Interviewer: The target is a phage tail protein, with this sequence: MTERTLADADPVSELLAWLQQSTGVADALGGPGRVSGIPEAPWPHLVVTHGPGGDLRDLTWATSPEVTLELHGDPGGWPGRAELRRILLLCATAAKKVVEAPHVPGLPVISGIAPSGTLIWSPLVDGQPRWILTLAVTIHP

The starting binder is: SAEEERLRKLLAFAKANRDDIMSIVNKFDDLKRREAAGGGEAPSDDEVDAVWNEALPMAFRILDAIS

Modelled complex:
């Protein structure tokens, strides 16, 4: 039994669950189990975290927070920059489809998603490929 | 039918946003032409990324319009 309150309208949790069950995302990433809140093998791996401003689960105000998608490639440098971008865009498109998801009583509703920043090529210090995209999410408890 | 409604919404959106959509399409066509030409004409990674950054918000707007 899942309990939801205004404090529990967490867009990261909702998008993470949605992207984790998406067969399109799993196909784009090359297999299941590649979506979570931390970067980890197998690669490519999609990381879903709070955007700038952090976790805004303030009961009274935060209903349009940002969620950051980070797509990590293999530390060996594959796939290339353009292919990894394509994969992230497929994941973002899959994220957008959450607005069509059936409403479940007791769960938050995401009614809108839009890019709030640019796609950012941001490899790690060791050269591991990484793309970042931040999404503005409209969510209702 | 749901497919007919979706198509109607797409056509309405395309009509209302034709110039913006065509601007993005033309930029992608320019990137492809320059890549085929190669050498000093080849677009940099940053130039390619900039066009995708214009396209992404439009793609999301299209998905909104047809949902």
């Amino acid at each position: 039994m899942t309990e939801r309150t205004l404090a529990d309208a967490d867009p990261v949790s909702e998008l993470l669950a949605w992207l984790q069950q998406s067969t399109g995302v799993a196909d784009a990433l090359g297999g299941p189990g590649r979506v979570s809140g931390i970067p980890e093998a197998p690669w490519p791996h999609l990381v879903v975290t709070h955007g700038p401003g952090g976790d805004l689960r303030d009961l009274t105000w935060a209903t349009s927070p940002e969620v950051t998608l980070e797509l990590h490639g293999d530390p060996g440098g594959w796939p290339g920059r353009a292919e990894l971008r394509r994969i992230l865009l497929l994941c973002a498109t899959a994220a957008k489809k959450v607005v069509e998801a059936p409403h479940v009583p007791g769960l938050p509703v995401i009614s809108g998603i839009a890019p709030s920043g640019t796609l950012i090529w941001s490899p790690l210090v060791d050269g591991q490929p990484r793309w970042i995209l931040t999404l503005a999410v409209t969510i209702h408890p | 039918s749901a497919e007919e409604e979706r198509l109607r919404k797409l056509l309405a959106f395309a009509k209302a946003n034709r110039d913006d959509i065509m601007s993005i399409v033309n930029k992608f066509d320019d990137l492809k032409r320059r890549e085929a030409a190669g050498g000093g004409e080849a677009p940099s990674d940053d130039e390619v990324d900039a066009v995708w950054n214009e396209a992404l918000p439009m793609a999301f707007r299209i998905l909104d319009a047809i949902s």

Designer: All structures and effects on binding here are computed, judged from a model's view of the interface rather than measured.

Interviewer: Round one changes the binder's Asp49 to Ile and Trp52 to Phe. What happens?

Designer: Predicted binding is much weaker, with no reliable placement. On the binder's second helix, Asp49 forms salt bridges with the target's Arg81 and Arg85, while Trp52 rests against its Arg85 and Leu89. Isoleucine cannot pair with arginine, a plausible cause. The start remains our reference, the best design so far.

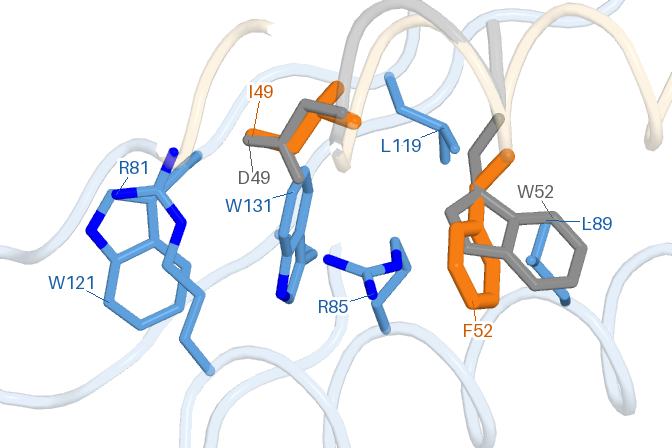
Asp49 to Ile and Trp52 to Phe, overlaid on the reference pose near target Arg81, Arg85 and Leu89, with old side chains gray, new ones orange and target residues blue. Throughout, dashed lines are the polar contacts of just the one model drawn; a bond that most other predictions lack is treated as absent in the text.

Interviewer: What about Ala16 to Glu, Ile21 to Leu and Trp52 to Ile?

Designer: This is predicted to bind better and becomes the reference. Positions 16 and 21, on the first helix, make no lasting target contact. Ile52 keeps the target's Arg85 but loses Leu89, while binder Leu56 and Phe60 lose Leu89 and Ala92, respectively. The contacts don't explain the gain.

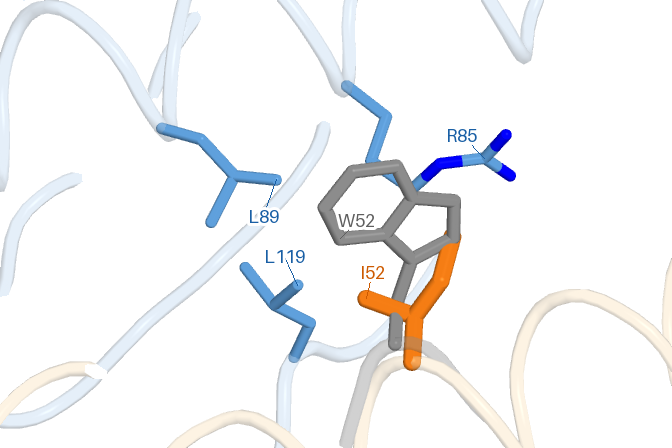
Trp52 to Ile beside target Arg85, Leu89 and Leu119.

Interviewer: And Val48 to Ala, Ile52 to Trp and Pro57 to Leu?

Designer: They are expected to reduce affinity. Trp52 regains the target's Leu89, the other lost contacts return, and Leu57 leans on its Pro115, which proline only grazes. Position 48 skims target Arg85 either way. Added contact evidently guarantees nothing, and the reference stands.

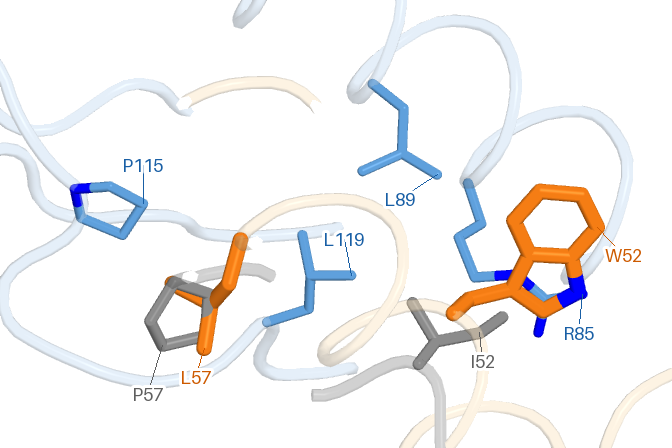
Ile52 to Trp and Pro57 to Leu near target Arg85, Leu89 and Pro115.

Interviewer: Next come Asp45 to Leu, Asp46 to Lys and Phe60 to Leu.

Designer: Predicted binding is far weaker, and no dependable complex emerges. Both aspartates meet the target's Arg81, which lysine could repel. Phe60 lies against its Lys96, Ile113, Ala114, Pro115 and Leu135, a largely nonpolar patch that leucine may underfill.

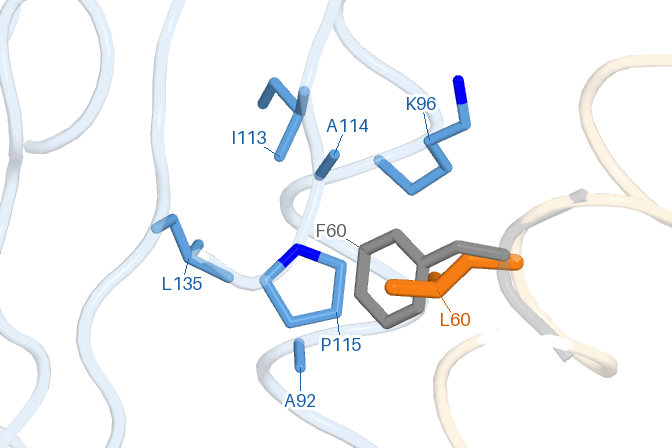
Phe60 to Leu, overlaid on the reference pose among target Lys96, Ile113, Pro115 and Leu135.

Interviewer: How do Asn53 to Val and Asp64 to Ser fare?

Designer: The variant is predicted to bind much worse, its position uncertain. Asn53 sits against the target's Thr118 and Leu119 and hydrogen-bonds to the Leu119 backbone, which a valine side chain cannot do. Serine gives up Asp64's salt bridge to target Lys96. Either loss could matter.

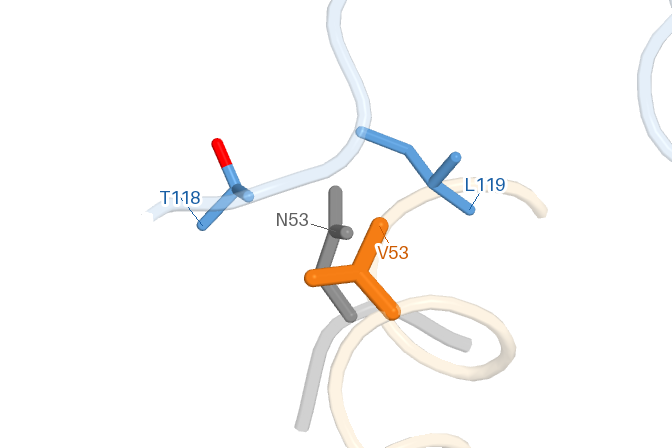
Asn53 to Val, overlaid on the reference pose beside target Thr118 and Leu119.

Interviewer: What does Ala55 to Asn do alone?

Designer: It is expected to reduce affinity, so Ala55 stays. Neither residue has a persistent target contact. Asparagine suits helices less well than alanine, so it may unsettle the binding helix.

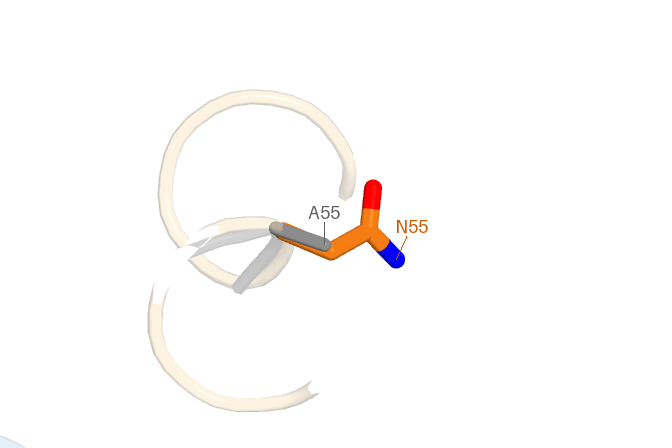
Ala55 to Asn, with no target residue close enough to draw.

Interviewer: Now Asn53 to Leu, Pro57 to Asn and Phe60 to Gln?

Designer: Predicted binding is much weaker, without a trustworthy arrangement. Leucine cannot make Asn53's hydrogen bond, and glutamine offers a polar group to the target's nonpolar patch. Pro57 has little contact to lose, though it may shape the helix.

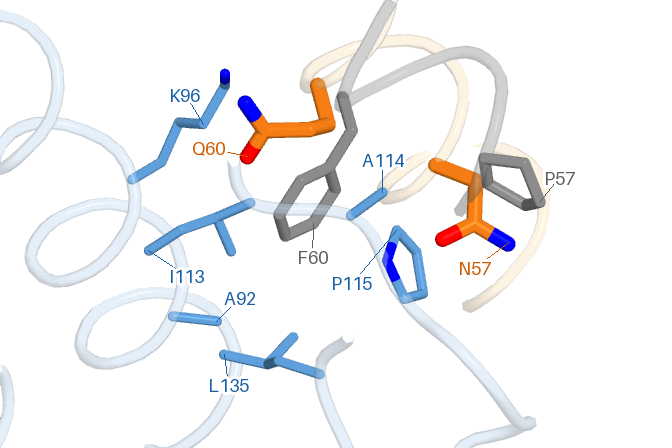
Phe60 to Gln and Pro57 to Asn, overlaid on the reference pose near target Ile113, Pro115 and Leu135.

Interviewer: Take Asp49 to Glu, Leu56 to Ile and Asp64 to Glu.

Designer: Together they are expected to reduce affinity sharply, and the binder finds no convincing position. The charges survive, but longer side chains may misalign the salt bridges. Leu56 nestles against the target's Pro115, Leu119 and Leu133, where isoleucine's different branching could fit poorly.

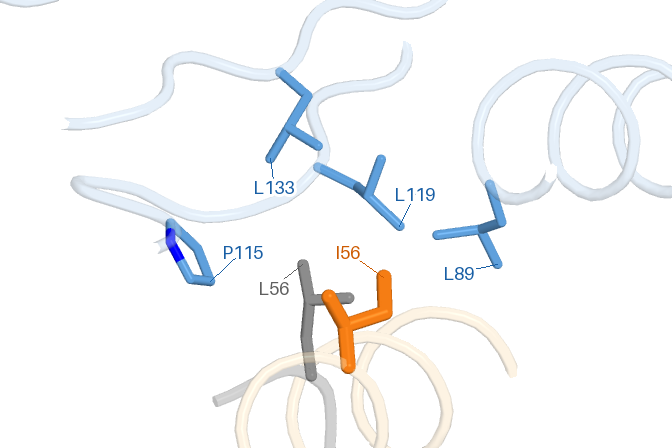
Leu56 to Ile, overlaid on the reference pose near target Pro115, Leu119 and Leu133.

Interviewer: What follows from Asp45 to His, Leu56 to Phe and Ser67 to Ala?

Designer: That design is predicted to bind worse. His45 still touches the target's Arg81, without a negative charge. Phe56 gains target Leu89 and Ala92 but loses Leu119, and binder Phe60 trades Leu135 for Ala92, perhaps nudged by the added bulk. The terminal Ala67 loses serine's contact with target Glu100.

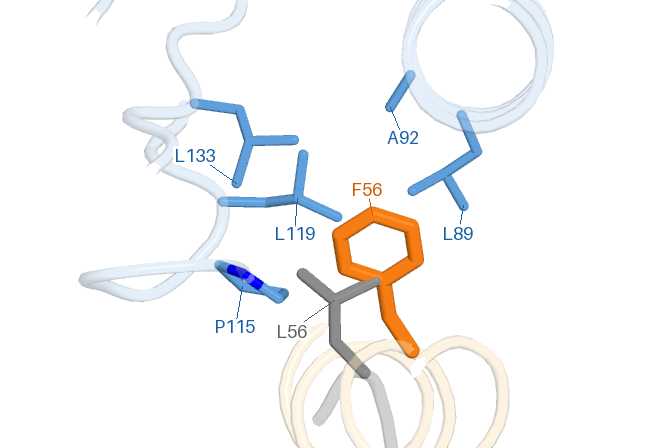
Leu56 to Phe among target Leu89, Ala92, Pro115, Leu119 and Leu133.

Interviewer: And Pro57 to Ser with Phe60 to Tyr?

Designer: Predicted binding is far weaker, with the placement in doubt. Tyrosine's hydroxyl may be unwelcome around the target's Ile113 and Leu135, though replacing the proline beside target Pro115 could also contribute.

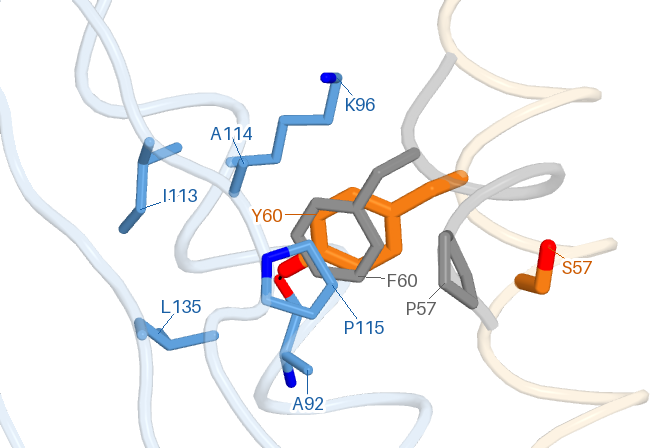
Pro57 to Ser and Phe60 to Tyr near target Ile113, Pro115 and Leu135.

Interviewer: How about Asp46 to Leu, Ile52 to Val and Leu56 to Gln?

Designer: These are expected to reduce affinity greatly, leaving no credible complex. Leucine cannot form a salt bridge with the target's Arg81, valine offers less surface to its Arg85, and glutamine brings polarity to Leu56's greasy surroundings.

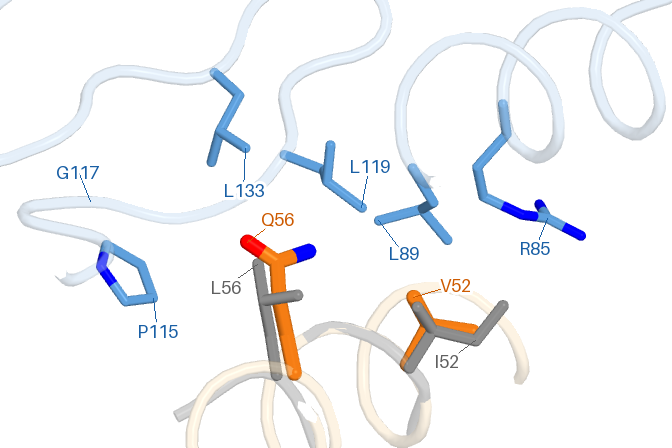
Leu56 to Gln and Ile52 to Val, overlaid on the reference pose near target Arg85, Pro115 and Leu133.

Interviewer: Then Asp46 to Tyr, Asp49 to Val and Ser67 to Lys?

Designer: The binder is predicted to bind much worse and cannot be reliably placed. Lysine might suit the target's Glu100, but stripping the acids that pair with its Arg81 and Arg85 probably outweighs any benefit.

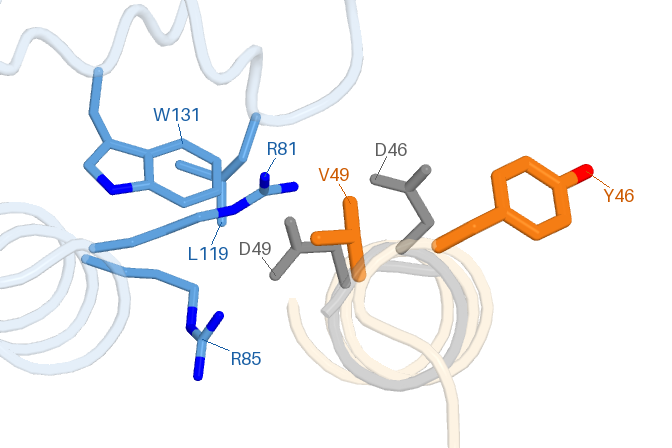
Asp49 to Val and Asp46 to Tyr, overlaid on the reference pose near target Arg81, Arg85 and Trp131.

Interviewer: What of Asn26 to Ser, Pro57 to Asp and Ala59 to Leu?

Designer: Predicted binding is much weaker, again with no settled position. Asn26 and Ala59 have no regular target contact, and Pro57 only brushes target Pro115, so lost contacts explain little. A charge beside that nonpolar ring may be costly.

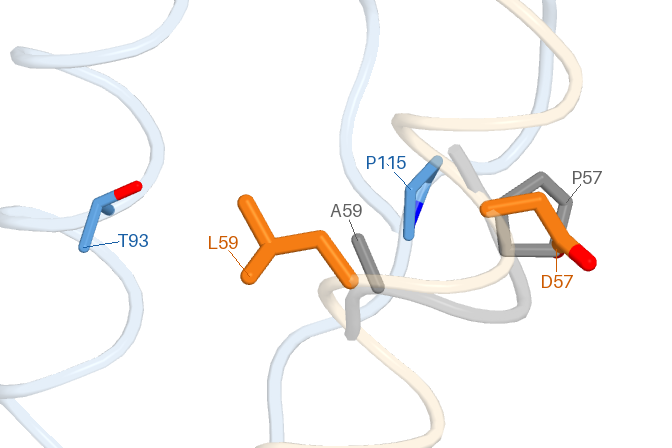
Pro57 to Asp and Ala59 to Leu near target Thr93 and Pro115.

Interviewer: Consider Asp46 to Ser and Ile52 to Pro.

Designer: The pair is expected to reduce affinity substantially. Ser46 loses the salt bridge to target Arg81, although binder Asp45 picks one up. Pro52 still touches target Arg85 but may distort the helix. Consistent with that, binder Leu56 shifts from Leu119 to Leu89, and Phe60 from Leu135 to Ala92.

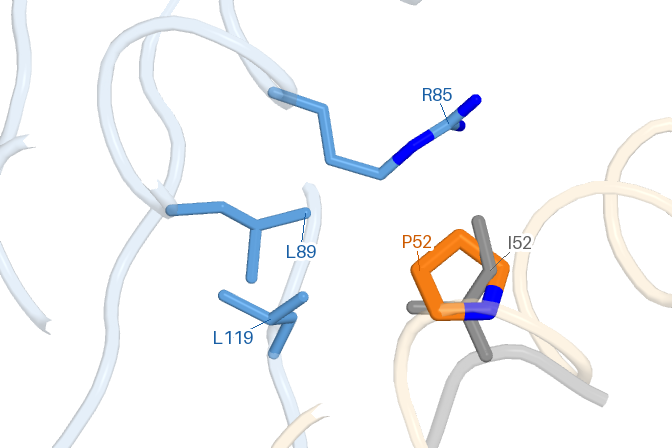
Ile52 to Pro beside target Arg85, Leu89 and Leu119.

Interviewer: And Asp46 to Ser, Asp49 to Asn and Ile52 to Glu?

Designer: This is predicted to bind far worse, with no clear docking position. Serine and asparagine remove the charges paired with the target's arginines. Glutamate apparently cannot compensate from position 52, where the reference offers nonpolar packing.

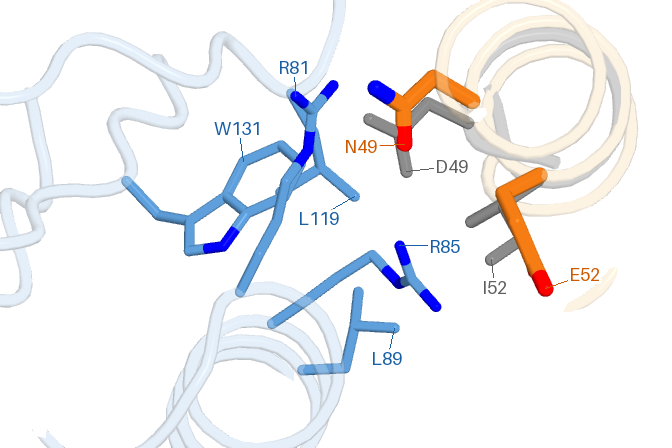
Asp49 to Asn and Ile52 to Glu, overlaid on the reference pose near target Arg81, Arg85 and Leu89.

Interviewer: What happens with Ser23 to Ala and Ala59 to Leu?

Designer: Predicted binding is stronger, giving a new reference. Position 23 has no stable target contact, though alanine may steady the first helix. Leu59 just reaches the target's Thr93. Binder Leu63 gains Thr93 too and Arg6 forms a salt bridge with target Glu100, while Leu56 loses Leu119. Neither change can be credited alone, but Leu59 is evidently tolerated here, casting suspicion on its earlier companions, Ser26 and Asp57.

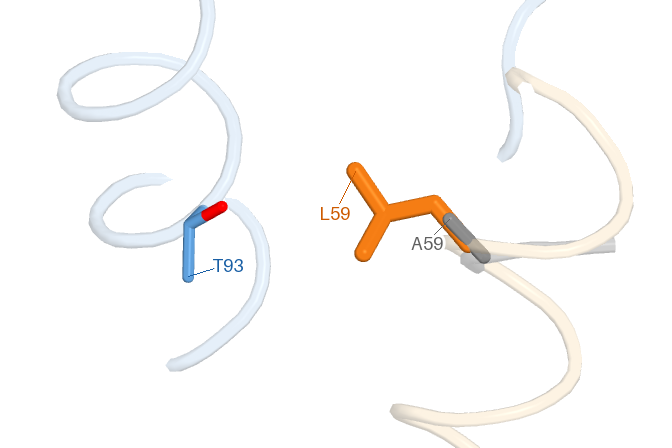
Ala59 to Leu beside target Thr93.

Interviewer: And Ile52 to Phe by itself?

Designer: It is expected to enhance affinity and is carried forward. Phe52 keeps the target's Arg85 and adds Leu89, its ring plausibly spanning both better than isoleucine can. This suggests that Asp49 to Ile caused round one's decline, although the surrounding sequence differs.

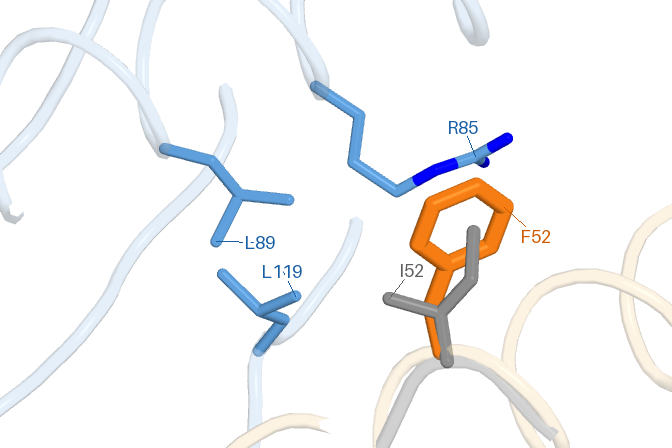
Ile52 to Phe beside target Arg85, Leu89 and Leu119.

Interviewer: Which design is best overall?

Designer: That one, carrying Ala16 to Glu, Ile21 to Leu, Ser23 to Ala, Trp52 to Phe and Ala59 to Leu. It is predicted to bind far better than the start, with a confidently modelled interface. Its sequence is: SAEEERLRKLLAFAKENRDDLMAIVNKFDDLKRREAAGGGEAPSDDEVDAVFNEALPMLFRILDAIS

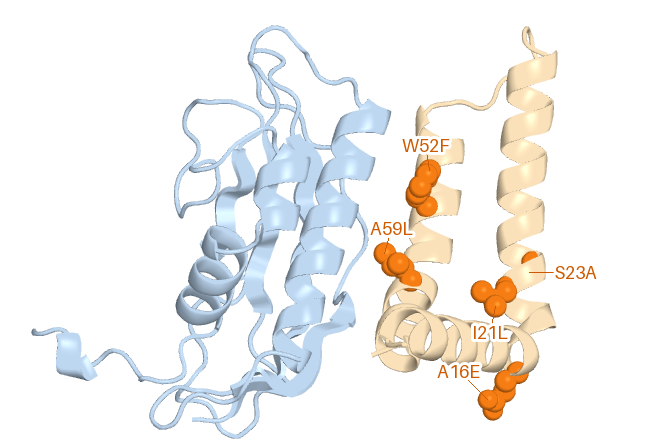
The whole final complex, target pale blue and binder pale orange, with side chains that differ from the start as orange spheres.

Interviewer: What does this target want from a binder?

Designer: The predictions favor a helix with acidic ends and a largely nonpolar middle. Binder Asp45, Asp46 and Asp49 meet the target's Arg81, with Asp49 also reaching Arg85 and Trp131, while Asp64 pairs with its Lys96. Between them, Phe52 covers target Arg85 and Leu89, Asn53 hydrogen-bonds to the Leu119 backbone, Leu56 rests on Pro115, Phe60 fills the patch around Ile113 and Leu135, and Leu63 meets Thr93 and Lys96.

They disfavor removing those acids or Asn53, putting polar groups at 56 or 60, replacing Pro57, and introducing poor helix formers at 52 or 55. Even similar-looking substitutes can accompany large predicted losses. Most of this comes from combined changes, so the clearest preferences are phenylalanine over isoleucine at 52 and alanine over asparagine at 55.